Side-chain changes in an antibody Fv against a DUF2914 domain-containing protein

The target was a bacterial DUF2914 domain-containing protein, with this sequence: MSCTRVGLADTEKNTLKLVHAVMCEEIENYLPVYPAVVFSIAQEKIICFTTFDPVPETMDIFHKWYKRDHLVSLAKLTLKPPKWSSFSSMQLRNLDKGPWRVDIENADGLILKTLRFSISD

The starting Fv, numbered sequentially along each chain, was: VH: QVQLVQSGAEVKKPGASVKVSCKGSGYTFTDLYMHWVRQAPGQRLEWIGEIDAYDGEYKYNQKFKGRVTLTVDISASTAYMELSSLRSEDTAVYYCAREADLRALGIWGQGTLVTVSS VL: DVVMTQSPLSLPVTPGEPASISCRSSQSFADSNQSSFLNWYLQKPGQSPQLLIYGLSTRASGVPDRFSGSGSGTDFTLKISRVEAEDVGVYYCMQGFDYPPTFGQGTKVEIK

Computed backbone of the complex, before any changes:
């Protein structure tokens, strides 16, 4: 994932900020492609892509994947200053049809954003 | 309070079938997957399959595909595992286990001994 | 199938001393989202298995803090900082990432 240096002379707003979050089918040229909210069970995997800008210091965030409120997958993602994109993916089980969400959390467990989607035939 | 209670021990002849029940209580039965695992005497645990209690969708270990059937009866809060064409190698304790976070097997039944002998 | 290999298979311990159990996978779980399906179970004599550690390093409810899990890639470890008499039994690691989920062969911990 690429990093972009943000001007540190404006450090007064130097707090972690989620600027992009999407569920998608693929990553191409370091960018999410084929974003969707409904995915086919025939997909072998699904991706959660996030970009943070700024990232004030090296720190962790989490993608927590839930099916019907049950935690199914967890990814810890290390972010680096000044801007960081990363993703997690989930290999689909043939039972994975139904409603899902990914909660994007900081290290303190604060939910920064929830992405809802579904998997169907 | 969360409990999984299995049916009693069974003695079977080779070629027969066995159906083991697993009744869940203390939680909403349709919320979580039910797994089946067996342990032959002195052997490691072996995963048989899983079933989503919500809609009956299932996945089997390929070693048992064709011989195993997993079902649920939602109104009875009970899961079933049926194993056919039994062989002496199928002698084992069979456990049901409820899925917890991150596909962990959080709550286990007491086990059902199935003995296959001529 | 992913093969999980435990060592040692037998671990006699003296109460109060530390113990360590190794689990090695035939497939690398390099990402945190892969290794978060690494679990540990304890089967006490005459009982069903019970969940001890899930998510690589998270203790299940009611599990004392003397138990800890760690590792990455192919190498995973369960540690008991001070073994107690109630800790006897067979410990199993399990991977739940790849189908079928698979268990190690077990490590029998007993008081010497």
């Amino acid at each position: 994932m690429s990093c972009t240096r943000v001007g540190l002379a404006d450090t007064e707003k130097n707090t972690l900020k989620l600027v992009h979050a999407v569920m998608c089918e693929e990553i191409e040229n370091y960018l999410p492609v084929y974003p969707a909210v409904v995915f086919s069970i025939a997909q072998e995997k699904i991706i959660c892509f996030t970009t943070f800008d700024p990232v004030p210091e090296t720190m962790d965030i989490f993608h927590k994947w839930y099916k019907r409120d049950h935690l199914v997958s967890l990814a810890k993602l290390t972010l680096k200053p000044p801007k960081w994109s990363s993703f997690s993916s989930m290999q689909l089980r043939n039972l994975d049809k139904g409603p899902w969400r990914v909660d994007i959390e900081n290290a303190d467990g604060l939910i920064l954003k929830t992405l809802r989607f579904s998997i169907s035939d | 309070q969360v409990q999984l209670v299995q049916s009693g021990a069974e003695v079977k002849k080779p070629g027969a079938s066995v159906k083991v029940s697993c009744k869940g209580s203390g939680y909403t039965f349709t919320d979580l997957y039910m797994h089946w695992v067996r342990q032959a005497p002195g052997q490691r645990l072996e995963w048989i399959g899983e079933i989503d209690a919500y809609d009956g969708e299932y996945k089997y270990n390929q070693k048992f595909k064709g011989r195993v059937t997993l079902t649920v009866d939602i109104s009875a809060s009970t899961a079933y595992m049926e194993l056919s064409s039994l062989r002496s190698e199928d002698t084992a304790v069979y456990y049901c286990a409820r899925e917890a976070d991150l596909r962990a097997l959080g709550i286990w039944g007491q086990g059902t001994l199935v003995t296959v002998s001529s | 199938d992913v093969v999980m290999t435990q060592s040692p298979l037998s671990l006699p311990v003296t109460p109060g001393e530390p113990a360590s159990i190794s689990c090695r996978s035939s497939q690398s779980f390099a990402d945190s989202n892969q290794s978060s399906f690494l679990n540990w179970y304890l089967q006490k004599p005459g009982q069903s298995p019970q969940l001890l550690i899930y998510g690589l390093s998270t203790r299940a409810s009611g599990v004392p803090d003397r138990f800890s899990g760690s590792g990455s890639g192919t190498d995973f470890t369960l540690k008991i900082s001070r073994v107690e008499a109630e800790d006897v039994g067979v410990y199993y690691c399990m991977q739940g990432f790849d189908y079928p989920p698979t268990f190690g062969q077990g490590t029998k911990v007993e008081i010497k």

Every structure and binding effect described here was predicted by computation, not measured.

The first round changed heavy-chain Tyr54 to Glu and heavy-chain Ala104 to Ser, and the variant scored level with the start. Tyr54, in CDR-H2, had rested against target Arg68, whereas Glu only grazed it and formed no salt bridge despite its opposite charge. Neither residue at position 104 had a steady target contact. Both changes were dropped.

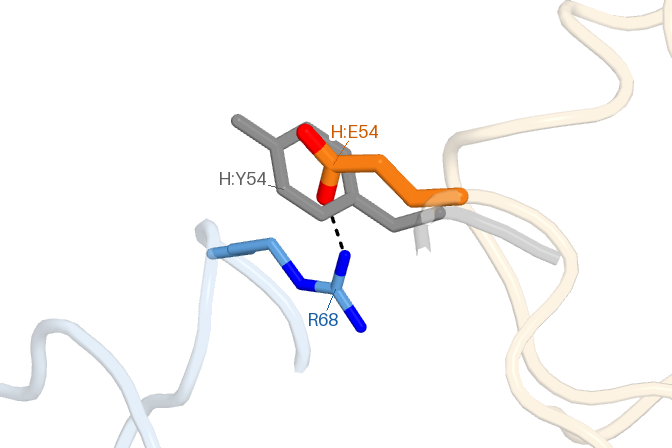
Heavy-chain Tyr54 to Glu beside target Arg68, with the old side chain gray, the new one orange and the target blue. These views use one predicted model apiece and draw its polar contacts as dashes; the text goes by what most predictions agree on, which may be fewer bonds.

Round two combined heavy-chain Tyr33 to Phe with light-chain Phe97 to Ile, leaving predicted binding about the same. Without its hydroxyl, heavy-chain residue 33 lost hydrogen bonds to target Lys67 and the Leu95 backbone but still lay against Leu95, so the ring may have mattered more. The light-chain change removed only a glancing contact with target Gln91. The start remained the best design so far.

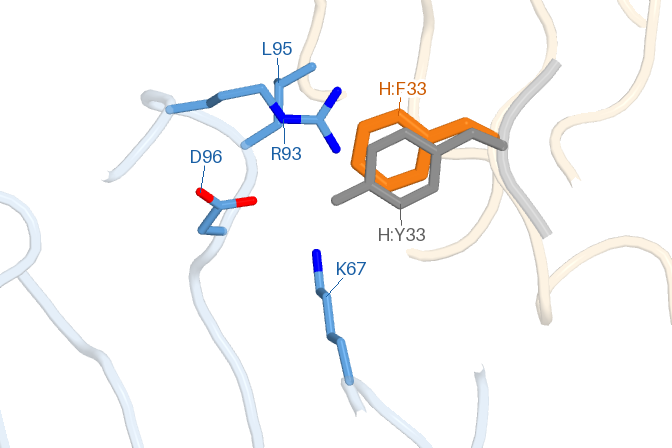
Heavy-chain Tyr33 to Phe, with target Lys67, Arg93, Leu95 and Asp96.

In round three, light-chain Ser35 to Val and Phe37 to Tyr, both in CDR-L1, gave a better predicted binder. Phe37 had leaned on Val72 and Ser73 in a target strand, while Tyr, with its added hydroxyl, hydrogen-bonded to the Val72 backbone. Light-chain Ser36 also gained a bond to the backbone of target Leu74, although position 35 had no steady contact before or after. Better bonding to the strand was a plausible cause, but neither change was tested alone here. Both were kept.

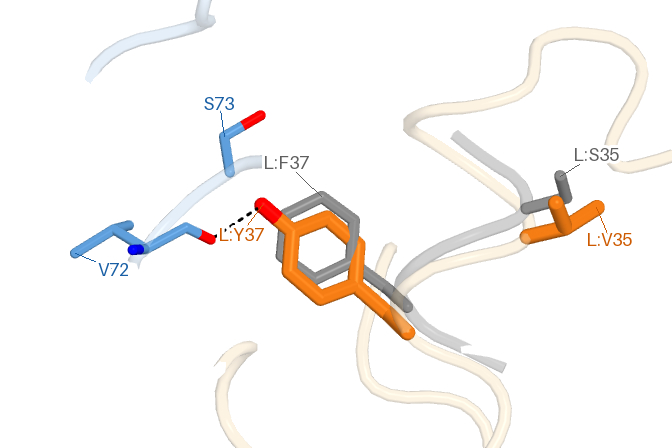
Light-chain Phe37 to Tyr and Ser35 to Val, with target Val72 and Ser73.

Light-chain Leu56 to Val, in round four, was computed to be favorable and was carried forward. This CDR-L2 position made no lasting target contact with either side chain, which suggested an indirect effect through CDR-L1. There, light-chain Asn33 exchanged its hydrogen bond to the target Ser89 backbone for bonds to the backbones of target Lys76 and Phe87, and settled against target Leu77. Light-chain Ser32 and Ser36 lost their bonds to the target backbone.

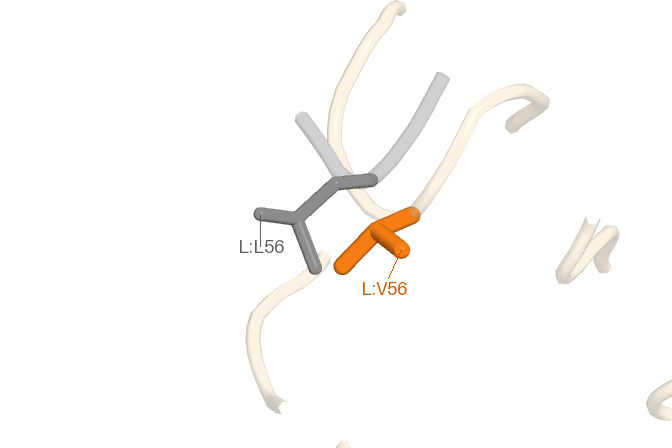
Light-chain Leu56 to Val, with no target residue near enough to draw.

Round five changed heavy-chain Tyr54 to Met, Leu102 to Asn and Arg103 to Trp, and scored far below the best design so far. No reliable pose emerged, so only the old contacts could be read. In CDR-H3, Leu102 had paired backbones with target Leu71 and packed against Leu71 and Ser73, while Arg103 had lain against target Arg93. Tyr54 had touched target Arg68. A polar Asn may have suited the hydrophobic contact poorly, or Trp may have been too bulky, but the effects could not be separated. All three were discarded.

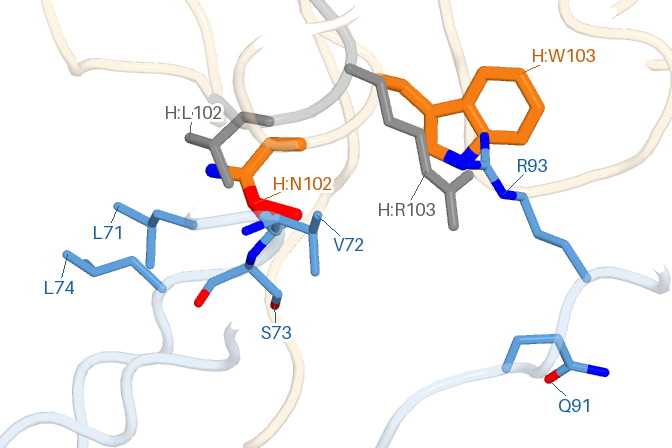
Heavy-chain Leu102 to Asn and Arg103 to Trp, with target Leu71 through Leu74, Gln91 and Arg93.

Round six returned light-chain Val35 to Ser, and the variant was predicted to bind worse. By this stage Val35 nestled against target Leu74 and shared a backbone hydrogen bond with it. Ser held neither contact, and light-chain Asn33 lost its contacts with target Lys76, Leu77 and Phe87. A hydrophobic side chain at position 35 probably helped seat the loop, and Val stayed.

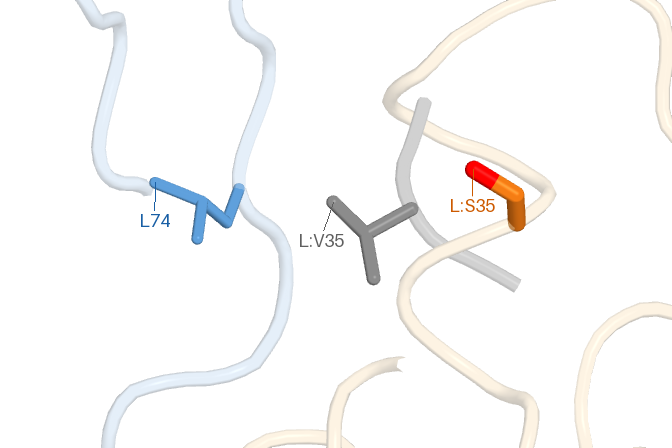
Light-chain Val35 to Ser beside target Leu74.

Heavy-chain Asp101 to Glu made no appreciable difference to the score in round seven. The longer acid still packed against target Leu71 but lost the hydrogen bond to its backbone, a bond that apparently contributed little. Asp was retained.

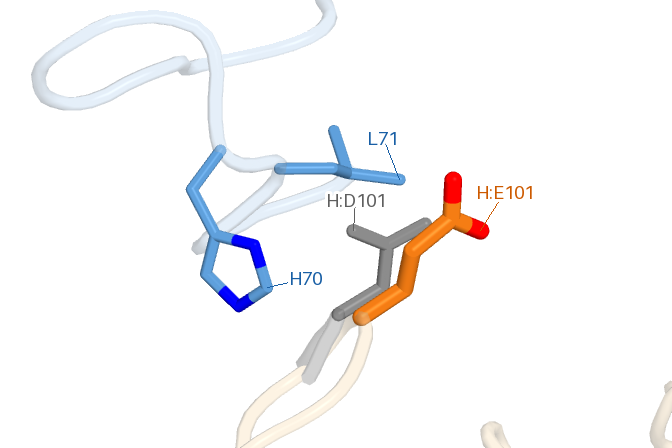
Heavy-chain Asp101 to Glu, with target His70 and Leu71.

In round eight, light-chain Gln34 to Glu was computed to be unfavorable and was rejected. Gln had hydrogen-bonded to target Ser73, whereas Glu merely brushed Ser73, Leu74 and Ser89 through Gln91. Light-chain Asn33 also lost its backbone bond with target Lys76. A carboxylate cannot donate a hydrogen bond as an amide can, and its charge may have been poorly accommodated by these uncharged neighbors.

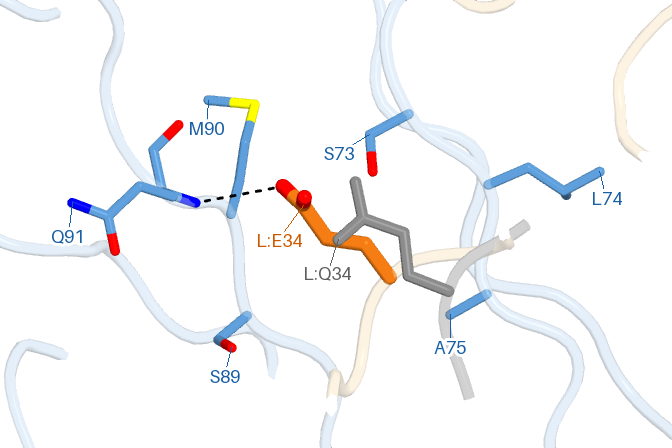
Light-chain Gln34 to Glu, with target Ser73 through Ala75 and Ser89 through Gln91.

Round nine paired heavy-chain Ala104 to Ser with light-chain Gln34 to Gly, and the variant scored above the best design so far and replaced it. Neither new residue had a steady target contact. The Gln34 bond to target Ser73 disappeared, but light-chain Asp31 now bonded to that serine, and light-chain Ser32 to the target Ser89 backbone. Light-chain Asn33 let go of target Lys76 and Leu77. Glycine's backbone freedom may have allowed CDR-L1 to resettle, although a contribution from Ser104 could not be excluded.

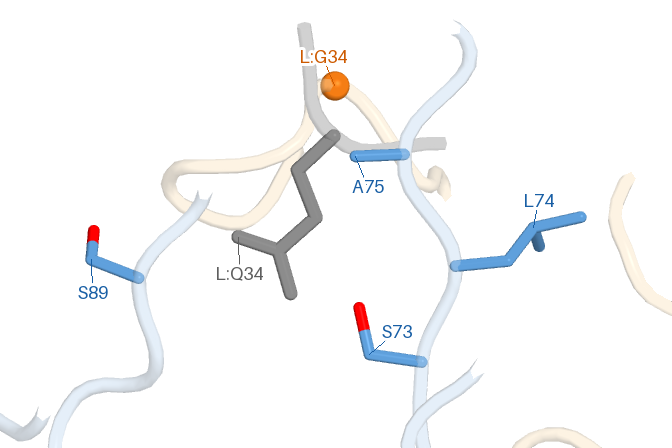
Light-chain Gln34 to Gly, with target Ser73, Leu74, Ala75 and Ser89.

Heavy-chain Glu57 to Ala and light-chain Asn33 to Tyr, in round ten, produced a far poorer predicted binder. Glu57 had formed a salt bridge with target Lys97, which the short, neutral Ala could not supply. Asn33 had hydrogen-bonded to target Ser73 and the Ser89 backbone while fitting against Leu74 and Ala75, but the larger Tyr only skimmed Ala75. Either loss could have driven the decline, and neither change was kept.

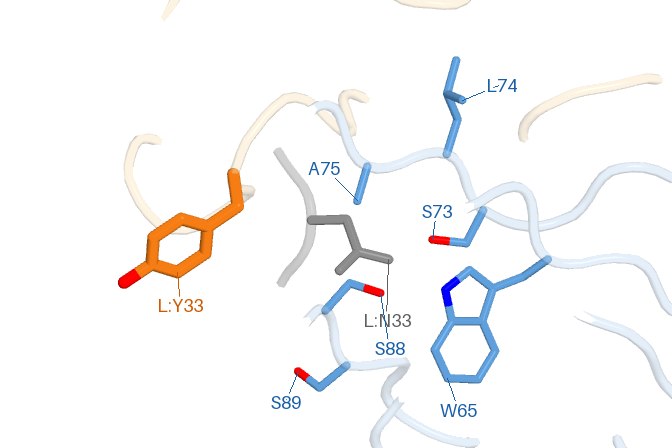
Light-chain Asn33 to Tyr, with target Trp65, Ser73 through Ala75, Ser88 and Ser89.

Round eleven changed heavy-chain Leu102 to Ile, light-chain Phe29 to Leu and light-chain Val35 to Leu, and the result was superior by the score. Ile102 preserved the backbone bond and packing with target Leu71, while its other contact moved from target Leu74 to Val72. The longer Leu35 reached target Ser73 as well as Leu74, and position 29 had no steady contact in either form. The salt bridge to target Lys67 passed from heavy-chain Asp52 to Glu99. A closer aliphatic fit along the strand could explain the gain, though no single change could be credited. All three were carried forward.

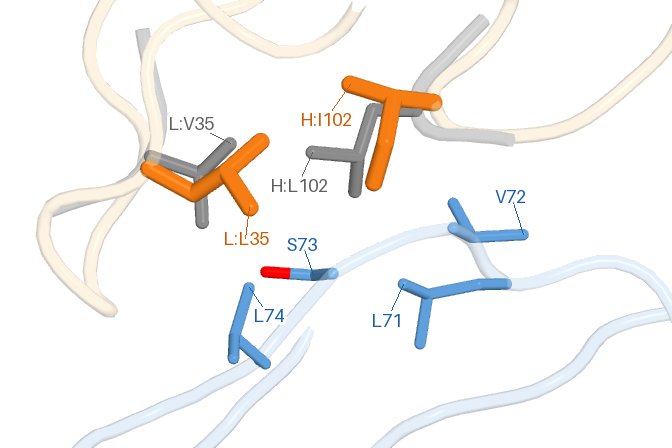
Heavy-chain Leu102 to Ile and light-chain Val35 to Leu, with target Leu71 through Leu74.

With heavy-chain Glu57 to Leu and light-chain Asn33 to Leu, the variant of round twelve was predicted to bind far worse. The salt bridge to target Lys97 was again lost, and the pose shifted. Leu33 resembled Asn in size but lacked its amide, and it lay against target Ile27, Lys45, Ile47 and Phe87 instead of bonding to Ser73 and Ser89. Hydrophobic contact seemed a poor substitute for the polar interactions at one or both sites, and the pair was discarded.

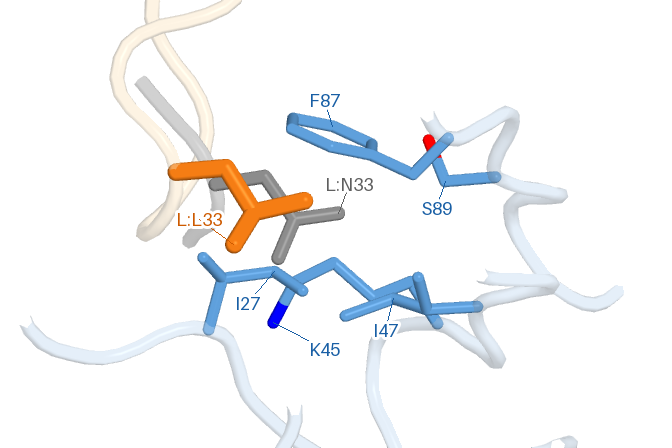
Light-chain Asn33 to Leu, with the old binder laid onto the new pose beside target Ile27, Lys45, Ile47, Phe87 and Ser89.

Round thirteen changed heavy-chain Glu50 to Arg, which was inferior by the score. Both residues touched target Leu95, but Arg brought a positive charge close to target Arg93. Heavy-chain Tyr33 also lost its packing against Leu95, heavy-chain Glu99 its bridge to target Lys67, and light-chain Leu35 its contact with target Leu74. Repulsion and disturbed packing probably both contributed, and Glu50 stayed.

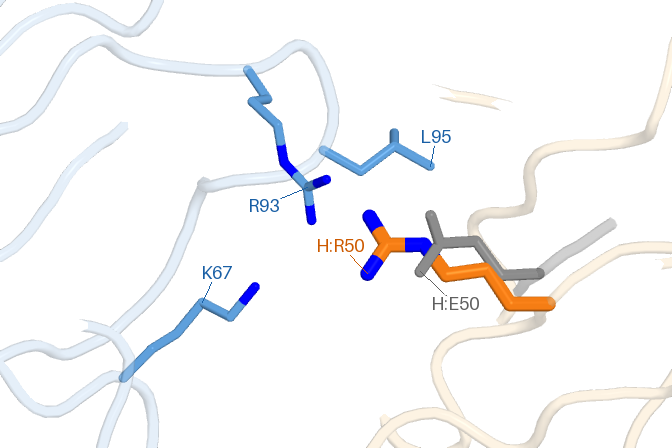
Heavy-chain Glu50 to Arg, with target Lys67, Arg93 and Leu95.

In round fourteen, light-chain Gly34 to Gln scored about the same as the best design so far. The restored Gln did not recover its earlier bond to target Ser73 and, like Gly, had no steady contact. Gly was kept, although it appeared dispensable in this setting.

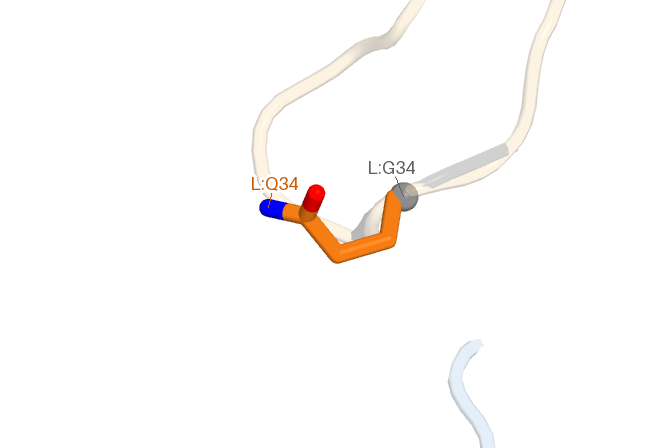
Light-chain Gly34 to Gln, with no target residue near enough to draw.

Heavy-chain Glu99 to Arg, in round fifteen, was computed to be roughly neutral and was not adopted. Arg gave up the salt bridge with target Lys67 and approached target Arg93, but it packed against target His70, and heavy-chain Tyr33 regained its hydrogen bond to Lys67. These gains may have offset the cost of reversing the charge.

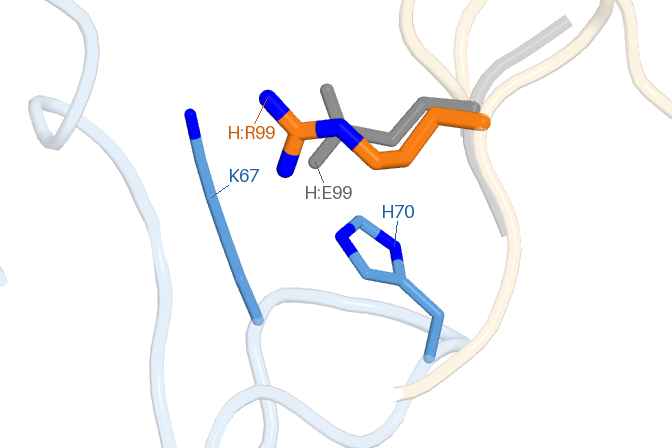
Heavy-chain Glu99 to Arg, with target Lys67 and His70.

The best design overall came from round eleven and was predicted to bind far better than the start. It carried heavy-chain Leu102 to Ile and Ala104 to Ser, with light-chain Phe29 to Leu, Gln34 to Gly, Ser35 to Leu, Phe37 to Tyr and Leu56 to Val.

Its sequence was: VH: QVQLVQSGAEVKKPGASVKVSCKGSGYTFTDLYMHWVRQAPGQRLEWIGEIDAYDGEYKYNQKFKGRVTLTVDISASTAYMELSSLRSEDTAVYYCAREADIRSLGIWGQGTLVTVSS VL: DVVMTQSPLSLPVTPGEPASISCRSSQSLADSNGLSYLNWYLQKPGQSPQLLIYGVSTRASGVPDRFSGSGSGTDFTLKISRVEAEDVGVYYCMQGFDYPPTFGQGTKVEIK

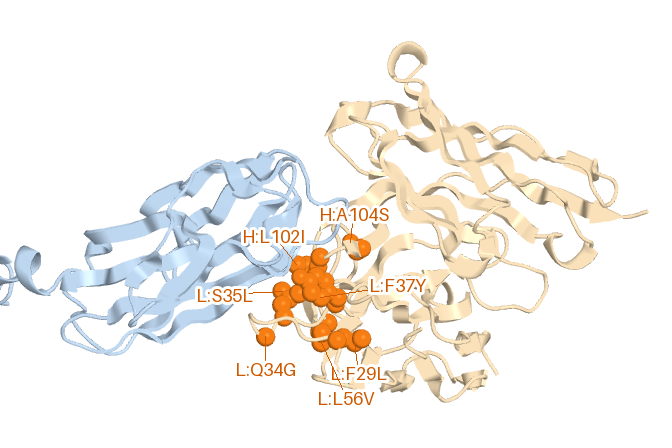
The whole final complex, with the target pale blue, the binder pale orange and the side chains that differ from the start as orange spheres.

The predictions favored a binder that followed the target strand from His70 to Ala75 with both hydrogen bonds and hydrophobic packing. That meant Ile or Leu at heavy-chain 102, Leu or Val at light-chain 35, and probably Tyr at light-chain 37 to reach the target backbone. The small polar Asn at light-chain 33 linked target Ser73 and Ser89, and Val was preferred to Leu at light-chain 56, outside the contact surface. Against the target's basic loops, the favored design placed heavy-chain Glu57 at Lys97 and heavy-chain Asp52 at Arg68, while heavy-chain Glu50 and an aromatic ring at heavy-chain 33 met target Leu95.

Heavy-chain positions 99 and 101 tolerated the changes tried, and light-chain 34 accepted Gly or Gln. The predictions disfavored Glu at light-chain 34, Ser at light-chain 35 and Arg at heavy-chain 50. They weighed most heavily against replacing heavy-chain Glu57 and light-chain Asn33 together with nonpolar or aromatic residues, and against combining Met54, Asn102 and Trp103 in the heavy chain.